# Designing a minibinder for an Exiguobacterium ribbon-helix-helix protein

The target is a ribbon-helix-helix domain-containing protein from Exiguobacterium.

Target sequence: MKKGGDAVNKRVHIYLPENVVEEIDNLSEEFGINRSNLIEKACLQYIENETKESVKDSIVADLTKALDNALDPKIERLAKLLSKGAIFSGVAQNLLIEYLDEATTFDVLSSYTKARVKAVDDLKKPFETVMGGGLK

Starting binder: SFYDEVKAVFEDGIEAVNESEPDDALDIGIDAFDEVEEKIGDEVERIAANGGSEEGVLQLISDLFALAPYSNELIATAIEKSQ

Co-folded model of the target and the binder:
Amino acid sequence: MKKGGDAVNKRVHIYLPENVVEEIDNLSEEFGINRSNLIEKACLQYIENETKESVKDSIVADLTKALDNALDPKIERLAKLLSKGAIFSGVAQNLLIEYLDEATTFDVLSSYTKARVKAVDDLKKPFETVMGGGLK
Amino acid sequence: SFYDEVKAVFEDGIEAVNESEPDDALDIGIDAFDEVEEKIGDEVERIAANGGSEEGVLQLISDLFALAPYSNELIATAIEKSQ
């Protein structure tokens, strides 16, 4: 069985900015390795990072999509159920408040409509901040 | 009576949730509330057609407050079942 590390070094010629070469040489001296080994290590790290990042991004995207497909509909249903309960209670409260207002002529059709609209509006203010527009 | 009709919708909804699969529980709860809202609308129209009497309005308000425990139970039951 062939062992790893059989690769043969190939000579390459590259042009780098003068300030980059200076920083490479400073790091080479600090770490006690020659310029060629430092450059090799940097290239291998970049290649590894790009490969890992590409695979990691694909896996995260697949998992995120599967989670969104499973969670968003359930969260939407939960928010809708809670909203229905809040509207039911709000209608009762708002009808009573309007009825007790001695300065108004009471019209049950108009009052119910206003009470429901107010209950919905009151609910939206906190949830719009937390839930965003798509989760009503 | 209106109270008895809405109470029955909540009770039937709670029973349907308890008998449901977890994935269906929230939708069953939502559907029950939609039926309750329909019955409230019908009662409002009935009161308005009869002249919007103070007695009819006060009875509606009283019934809605008395029904709150059933609303709360439906919500709690549907949430627990859905887990």
């Amino acid at each position: 069985m062939k062992k790893g590390g059989d690769a043969v070094n190939k000579r390459v010629h590259i042009y780098l900015p003068e300030n980059v070469v200076e920083e490479i040489d400073n790091l080479s001296e600090e770490f006690g390795i020659n310029r060629s080994n430092l450059i090799e290590k940097a290239c291998l790290q970049y290649i590894e990072n790009e490969t890992k990042e590409s695979v990691k991004d694909s896996i995260v995207a697949d998992l995120t999509k599967a989670l969104d497909n499973a969670l968003d509909p359930k969260i939407e249903r939960l928010a809708k159920l809670l909203s229905k309960g809040a509207i039911f209670s709000g209608v009762a409260q708002n009808l009573l408040i309007e009825y007790l207002d001695e300065a108004t002529t009471f019209d049950v059709l108009s009052s119910y409509t206003k009470a429901r609209v107010k209950a919905v509006d009151d609910l939206k203010k906190p949830f719009e901040t937390v839930m965003g527009g798509g989760l009503k | 009576s209106f109270y008895d009709e809405v109470k029955a919708v909540f009770e039937d909804g709670i029973e349907a949730v308890n008998e449901s699969e977890p994935d269906d529980a929230l939708d069953i709860g939502i559907d029950a509330f939609d039926e309750v809202e329909e019955k409230i609308g019908d009662e409002v129209e009935r009161i308005a057609a009869n002249g919007g009497s103070e007695e009819g309005v006060l009875q509606l308000i009283s019934d809605l407050f008395a029904l709150a425990p059933y609303s709360n139970e439906l919500i709690a039951t549907a949430i627990e079942k859905s887990q």

All structures and binding outcomes here are computed predictions, not measurements.

## The surface around target V108

Is binding diminished by changing the binder's V to K at position 57?

Result: No, predicted binding is about level with the starting binder, our working design. V57, in helix 3, rests against target F106 and V108. Lysine finds no lasting partner, and binder E54 stops packing against target Y99, yet neither loss carries a clear cost. The mutation is not kept.

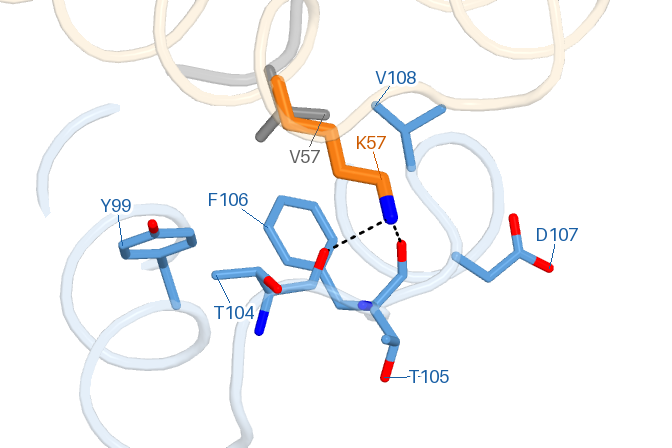
V to K at position 57 near target F106 and V108, with the old side chain gray, the new one orange and target residues blue. The close-ups each come from a single predicted structure, whose polar contacts are dashed; the text counts only contacts that most of the models share.

Does binding rise after A to E at position 48?

Result: No, it is predicted to stay flat. Both side chains touch target L109 from helix 2. Glutamate also puts a negative charge near target D107, a potential repulsion that seems tolerated. A48 stays.

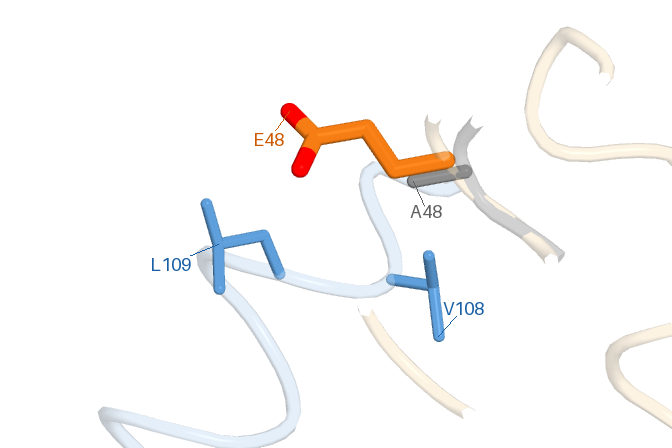
A to E at position 48, with target V108 and L109.

Is there any benefit from V to L at position 44?

Result: No predicted benefit, and no harm. In helix 2, valine meets target V108, L109 and Y112. Leucine holds on to V108 and Y112 but leaves L109. Either hydrophobic side chain appears to serve, and V44 remains.

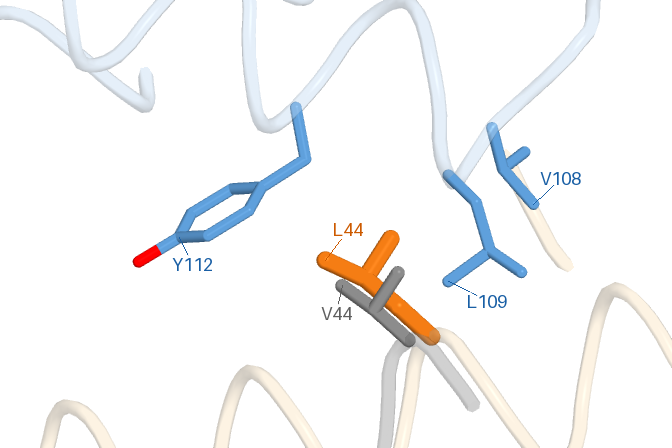
V to L at position 44, with target V108, L109 and Y112.

## Along the binder's second and third helices

Does pairing L to R at position 60 with I to T at position 79 damage binding?

Result: It doesn't; modelled binding is stable. Both sites are in helix 3. L60 only grazes target L95, and arginine makes no lasting contact. Threonine sits against target L78 as isoleucine does. Binder E54 loses its hydrogen bond to target Y99 without an evident penalty. Neither mutation is adopted.

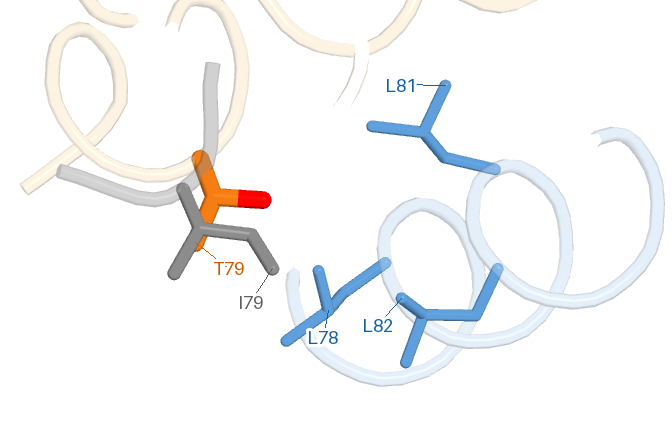
I to T at position 79, with target L78, L81 and L82.

Is binding diminished in the mutant with F to Q at position 33 and I to F at position 61?

Result: Yes, predicted binding is diminished. F33, in helix 2, covers target L81, K84, G85 and F88, while I61, in helix 3, meets target L95 and L96. The mutant cannot be placed reliably on the target. Polar glutamine may suit the first patch poorly, or a ring may crowd the second, but the two effects cannot be separated. Both mutations are dropped.

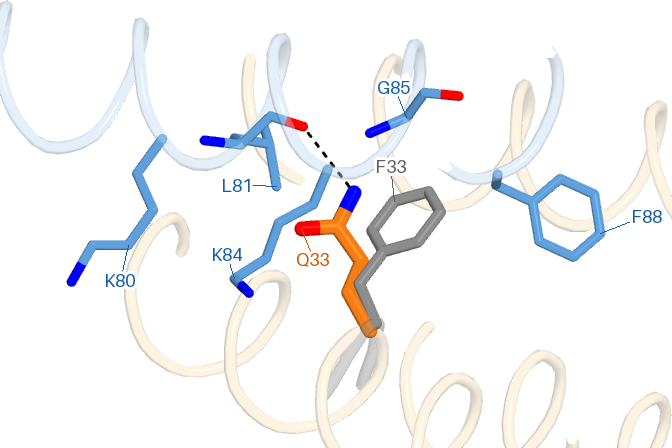
F to Q at position 33, with target L81, K84, G85 and F88.

Does binding rise after E to F at position 45?

Result: No, the prediction hardly moves. E45, in helix 2, just brushes target L109, and phenylalanine settles against nothing on the target. A hydrophobic ring presumably needs a surface to cover before it can help. E45 stays.

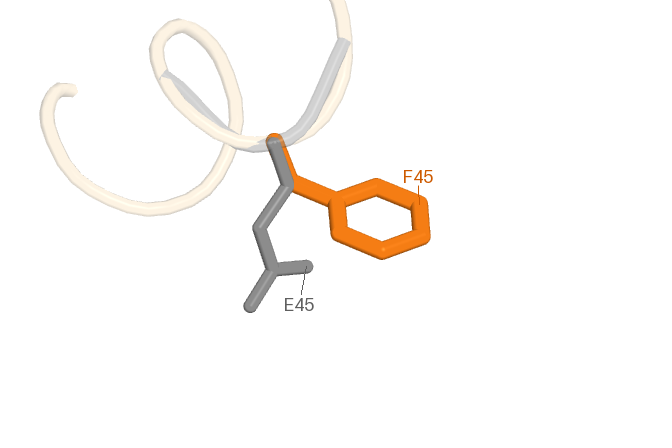
E to F at position 45, with no target residue near enough to draw.

Is there any benefit from E to D at position 37?

Result: Neither benefit nor harm is predicted. This helix 2 glutamate forms a salt bridge with target R116, and the shorter aspartate still reaches it. The pairing apparently accepts either length, so the working design is unchanged.

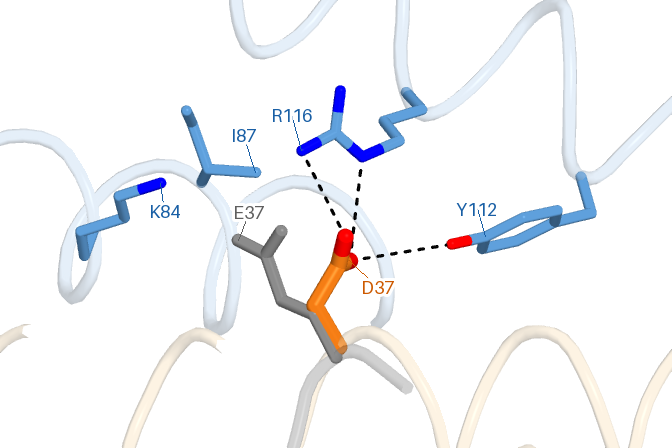
E to D at position 37, with target K84, Y112 and R116.

Does combining I to E at position 40 with G to N at position 52 damage binding?

Result: It doesn't; predicted binding improves. I40, in helix 2, lies against target F88 and Y112, whereas glutamate touches only F88. Position 52, in the loop between helices 2 and 3, has no stable target contact before or after. These contacts do not explain the gain, and neither mutation can be credited alone. This mutant becomes the working design.

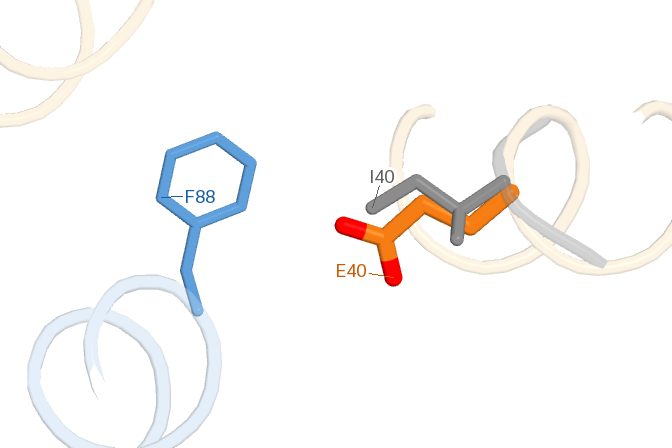
I to E at position 40, with target F88.

## Facing target L81, F88 and Y99

Is binding diminished by G to A at position 29?

Result: Yes, it is predicted to weaken. Glycine in helix 2 scarcely reaches target L81, while alanine's methyl group presses against it. An added contact need not help: the helix may lie too close here to fit a side chain comfortably. G29 is retained.

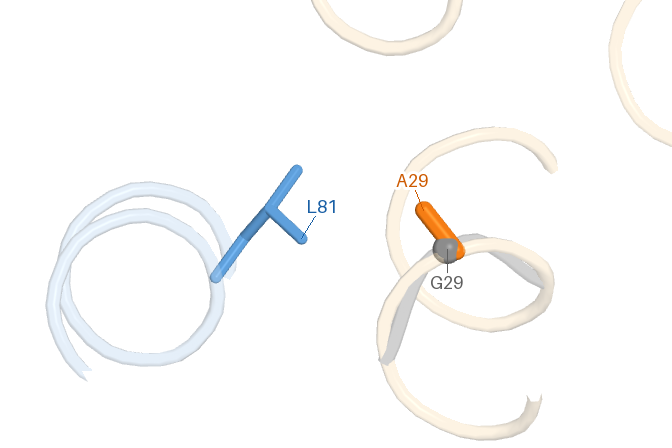
G to A at position 29, with target L81.

Does binding rise after E to P at position 54 together with V to F at position 57?

Result: No, modelled binding falls. E54, early in helix 3, packs against target Y99 and hydrogen bonds to it. Proline cannot make that side-chain bond and only skims the ring. V57 has no lasting contact in the current working design, whereas phenylalanine reaches target L95, Y99, F106, V108 and S111. Despite those new contacts, the pair is set aside.

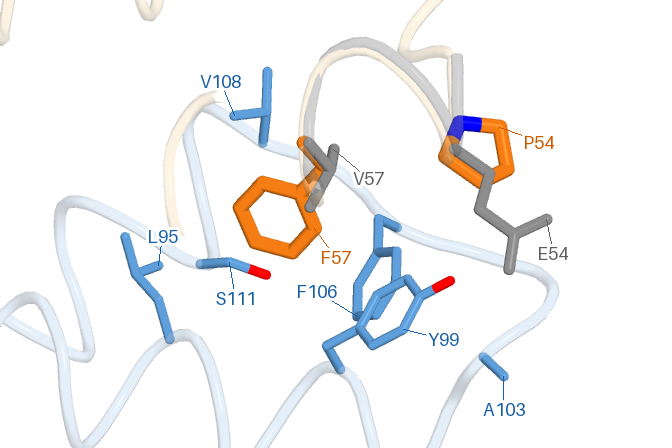
V to F at position 57 and E to P at position 54, with target L95, Y99, F106, V108 and S111.

Is there any benefit from F to M at position 33 with A to I at position 68?

Result: None; the pair is a predicted liability. Methionine keeps target K84 and F88 but gives up L81 and G85. In helix 3, A68 barely reaches target F88, while isoleucine meets both F88 and S89. Binder I30 also picks up target K84. Lost coverage at 33 or added bulk at 68 could be responsible, and neither mutation is kept.

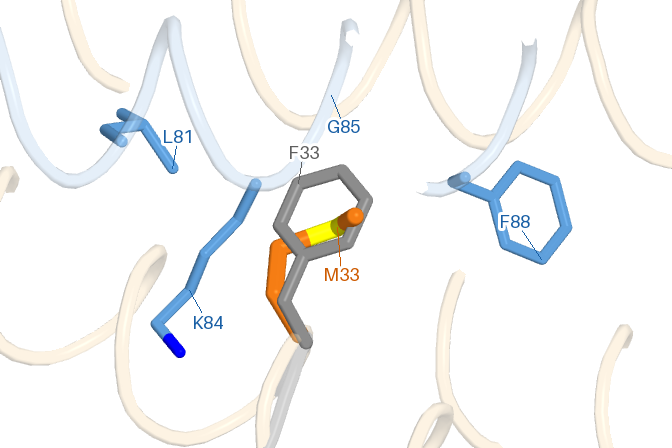
F to M at position 33, with target L81, K84, G85 and F88.

Does E to N at position 54 damage binding?

Result: It does; predicted binding suffers badly. Glutamate's packing and hydrogen bond with target Y99 give way to a complex that cannot be modelled reliably. Shorter, uncharged asparagine may be a poor partner for the tyrosine. Earlier mutants lose one or the other contact harmlessly, though, so this is probably not the whole explanation. E54 stays.

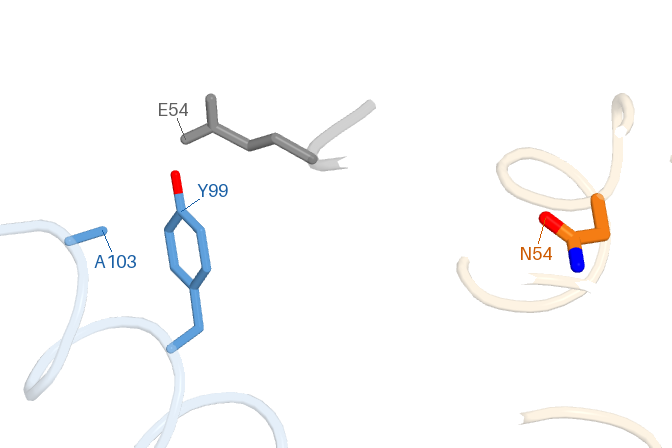
E to N at position 54, with target Y99 and A103.

Is binding diminished by F to W at position 33?

Result: Yes, computed binding is weaker. Tryptophan still covers target L81, K84 and G85 but misses F88. Every mutant that replaces F33 has fared worse, which suggests that phenylalanine's size and shape suit this patch, although only this one tests the position alone. F33 remains.

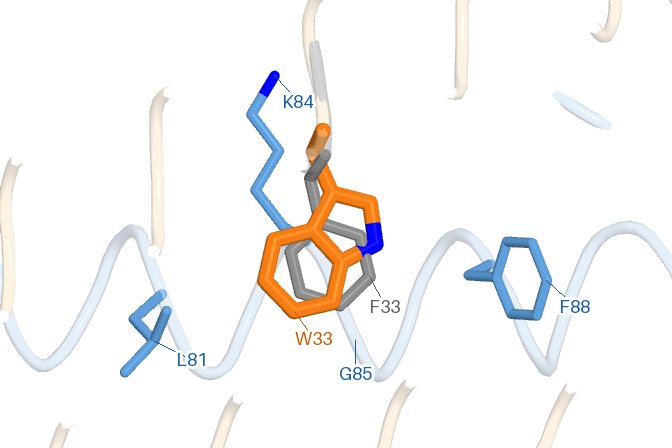
F to W at position 33, with target L81, K84, G85 and F88.

Does binding rise after I to Y at position 75?

Result: No, it is predicted to fall sharply. I75, in helix 3, lies against target L81. Tyrosine keeps that contact and extends to target G85, while binder F33 loses target F88. The larger, more polar side chain may intrude on the patch F33 occupies. I75 is retained.

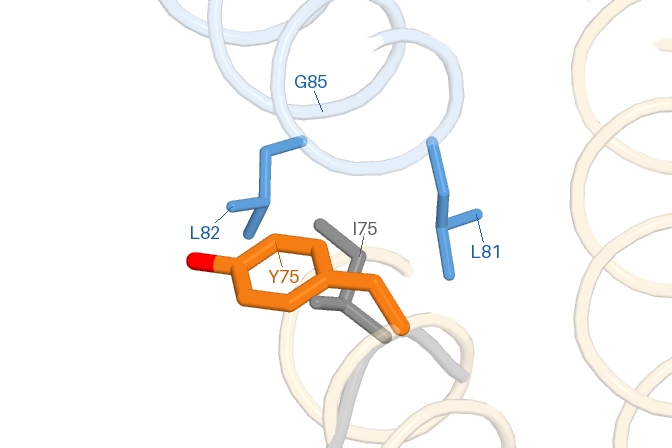
I to Y at position 75, with target L81, L82 and G85.

Is there any benefit from D to P at position 27 with L to I at position 58?

Result: None; a large loss is predicted. D27, in helix 2, touches target R77 and forms a salt bridge with it, and L58, in helix 3, rests on target Y99. The mutant yields no trustworthy bound structure. Proline removes the charge and can distort a helix, making it a plausible cause, but isoleucine's different branching could matter too. Both are discarded.

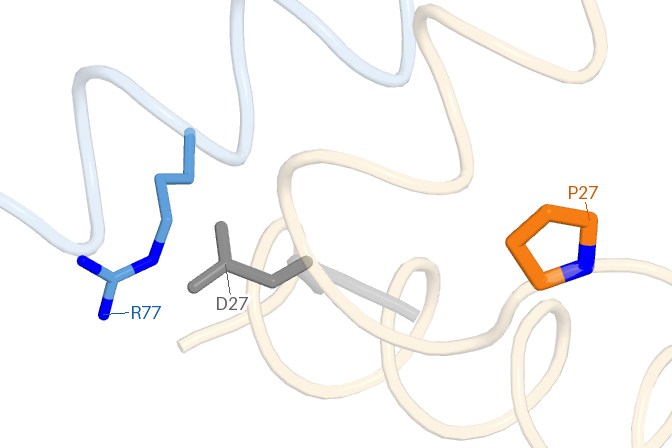
D to P at position 27, with target R77.

## Near the target's F106 and F88 rings

Does V to F at position 57, on its own, damage binding?

Result: It doesn't; predicted binding improves greatly. Where valine has no lasting partner, phenylalanine nestles against target T104, F106, V108 and S111. Binder N52 and E54 now also touch target F106, and binder L60 meets target L95. The ring seems to fill a space that valine and lysine leave open, bringing its neighbors into contact. This also points to proline at 54 as the trouble in the earlier pairing. F57 joins the working design.

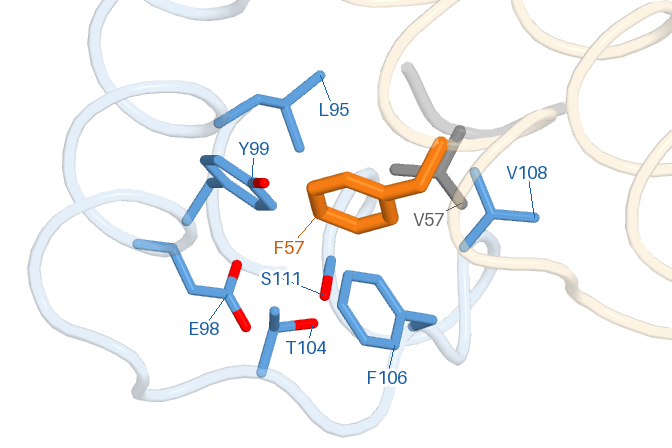
V to F at position 57, with target T104, F106, V108 and S111.

Is binding diminished by N to L at position 52?

Result: Yes, and the predicted drop is steep. With F57 present, loop residue N52 lies against target F106 and D107 and hydrogen bonds to the backbone of target V108. With leucine, no dependable bound arrangement emerges. Its side chain cannot hydrogen bond, and it may also suit the loop's shape less well than asparagine or glycine. N52 stays.

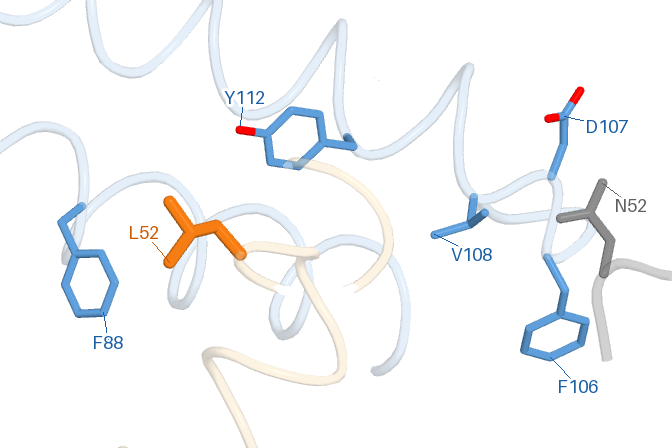
N to L at position 52, with target F106, D107 and V108.

Does binding rise after F to Y at position 10?

Result: No, modelled binding stays flat. Either ring reaches from helix 1 to target F88, so the added hydroxyl seems tolerated. Binder F33 loses its own contact with F88, which suggests that this loss alone does not explain the setbacks with W33 and Y75. F10 is kept.

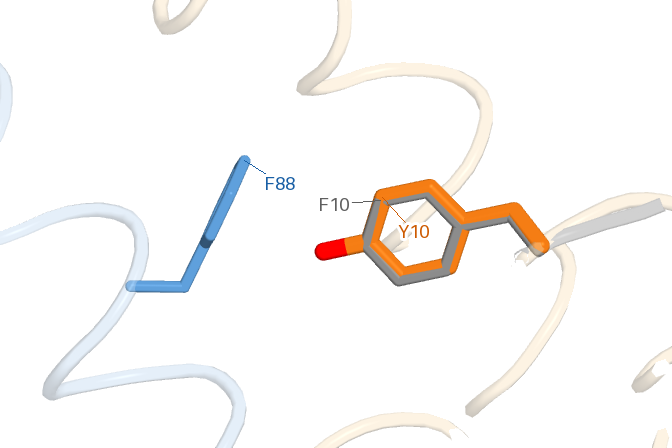
F to Y at position 10, with target F88.

## The whole interface

The best design carries I to E at position 40, G to N at position 52 and V to F at position 57. It is predicted to bind far better than the starting binder, with a confidently modelled interface.

Final binder: SFYDEVKAVFEDGIEAVNESEPDDALDIGIDAFDEVEEKEGDEVERIAANGNSEEGFLQLISDLFALAPYSNELIATAIEKSQ

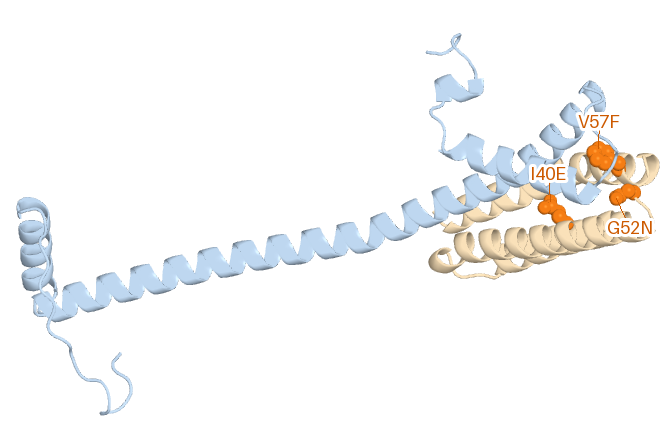
The final complex, with the target pale blue, the binder pale orange and the side chains that differ from the start as orange spheres.

The predictions favor a hydrophobic core shaped to the target's helical surface. Binder F33 and I75 sit at target L81, with little apparent room for a side chain at G29. Binder F10, V36 and L64 gather around target F88, and I61 and F65 meet target L96, though most of these are not tested individually. The clearest gain comes from phenylalanine at 57, beside target F106 and V108.

Around this core, the predictions favor asparagine at 52 for the target's V108 backbone and glutamate at 54 for target Y99. Acidic binder residues face the target's positive charges: D23 pairs with K74, D27 with R77, D34 with K84, and E37 with R116. In the final model, binder E40 also pairs with target R116 and hydrogen bonds to target Y112.

Binder positions 10, 37, 44, 45 and 48 tolerate the replacements tried. The predictions argue against added bulk at 29, 33 and 75, leucine at 52, and asparagine at 54. They also suggest avoiding proline at 54 and, less certainly, at 27.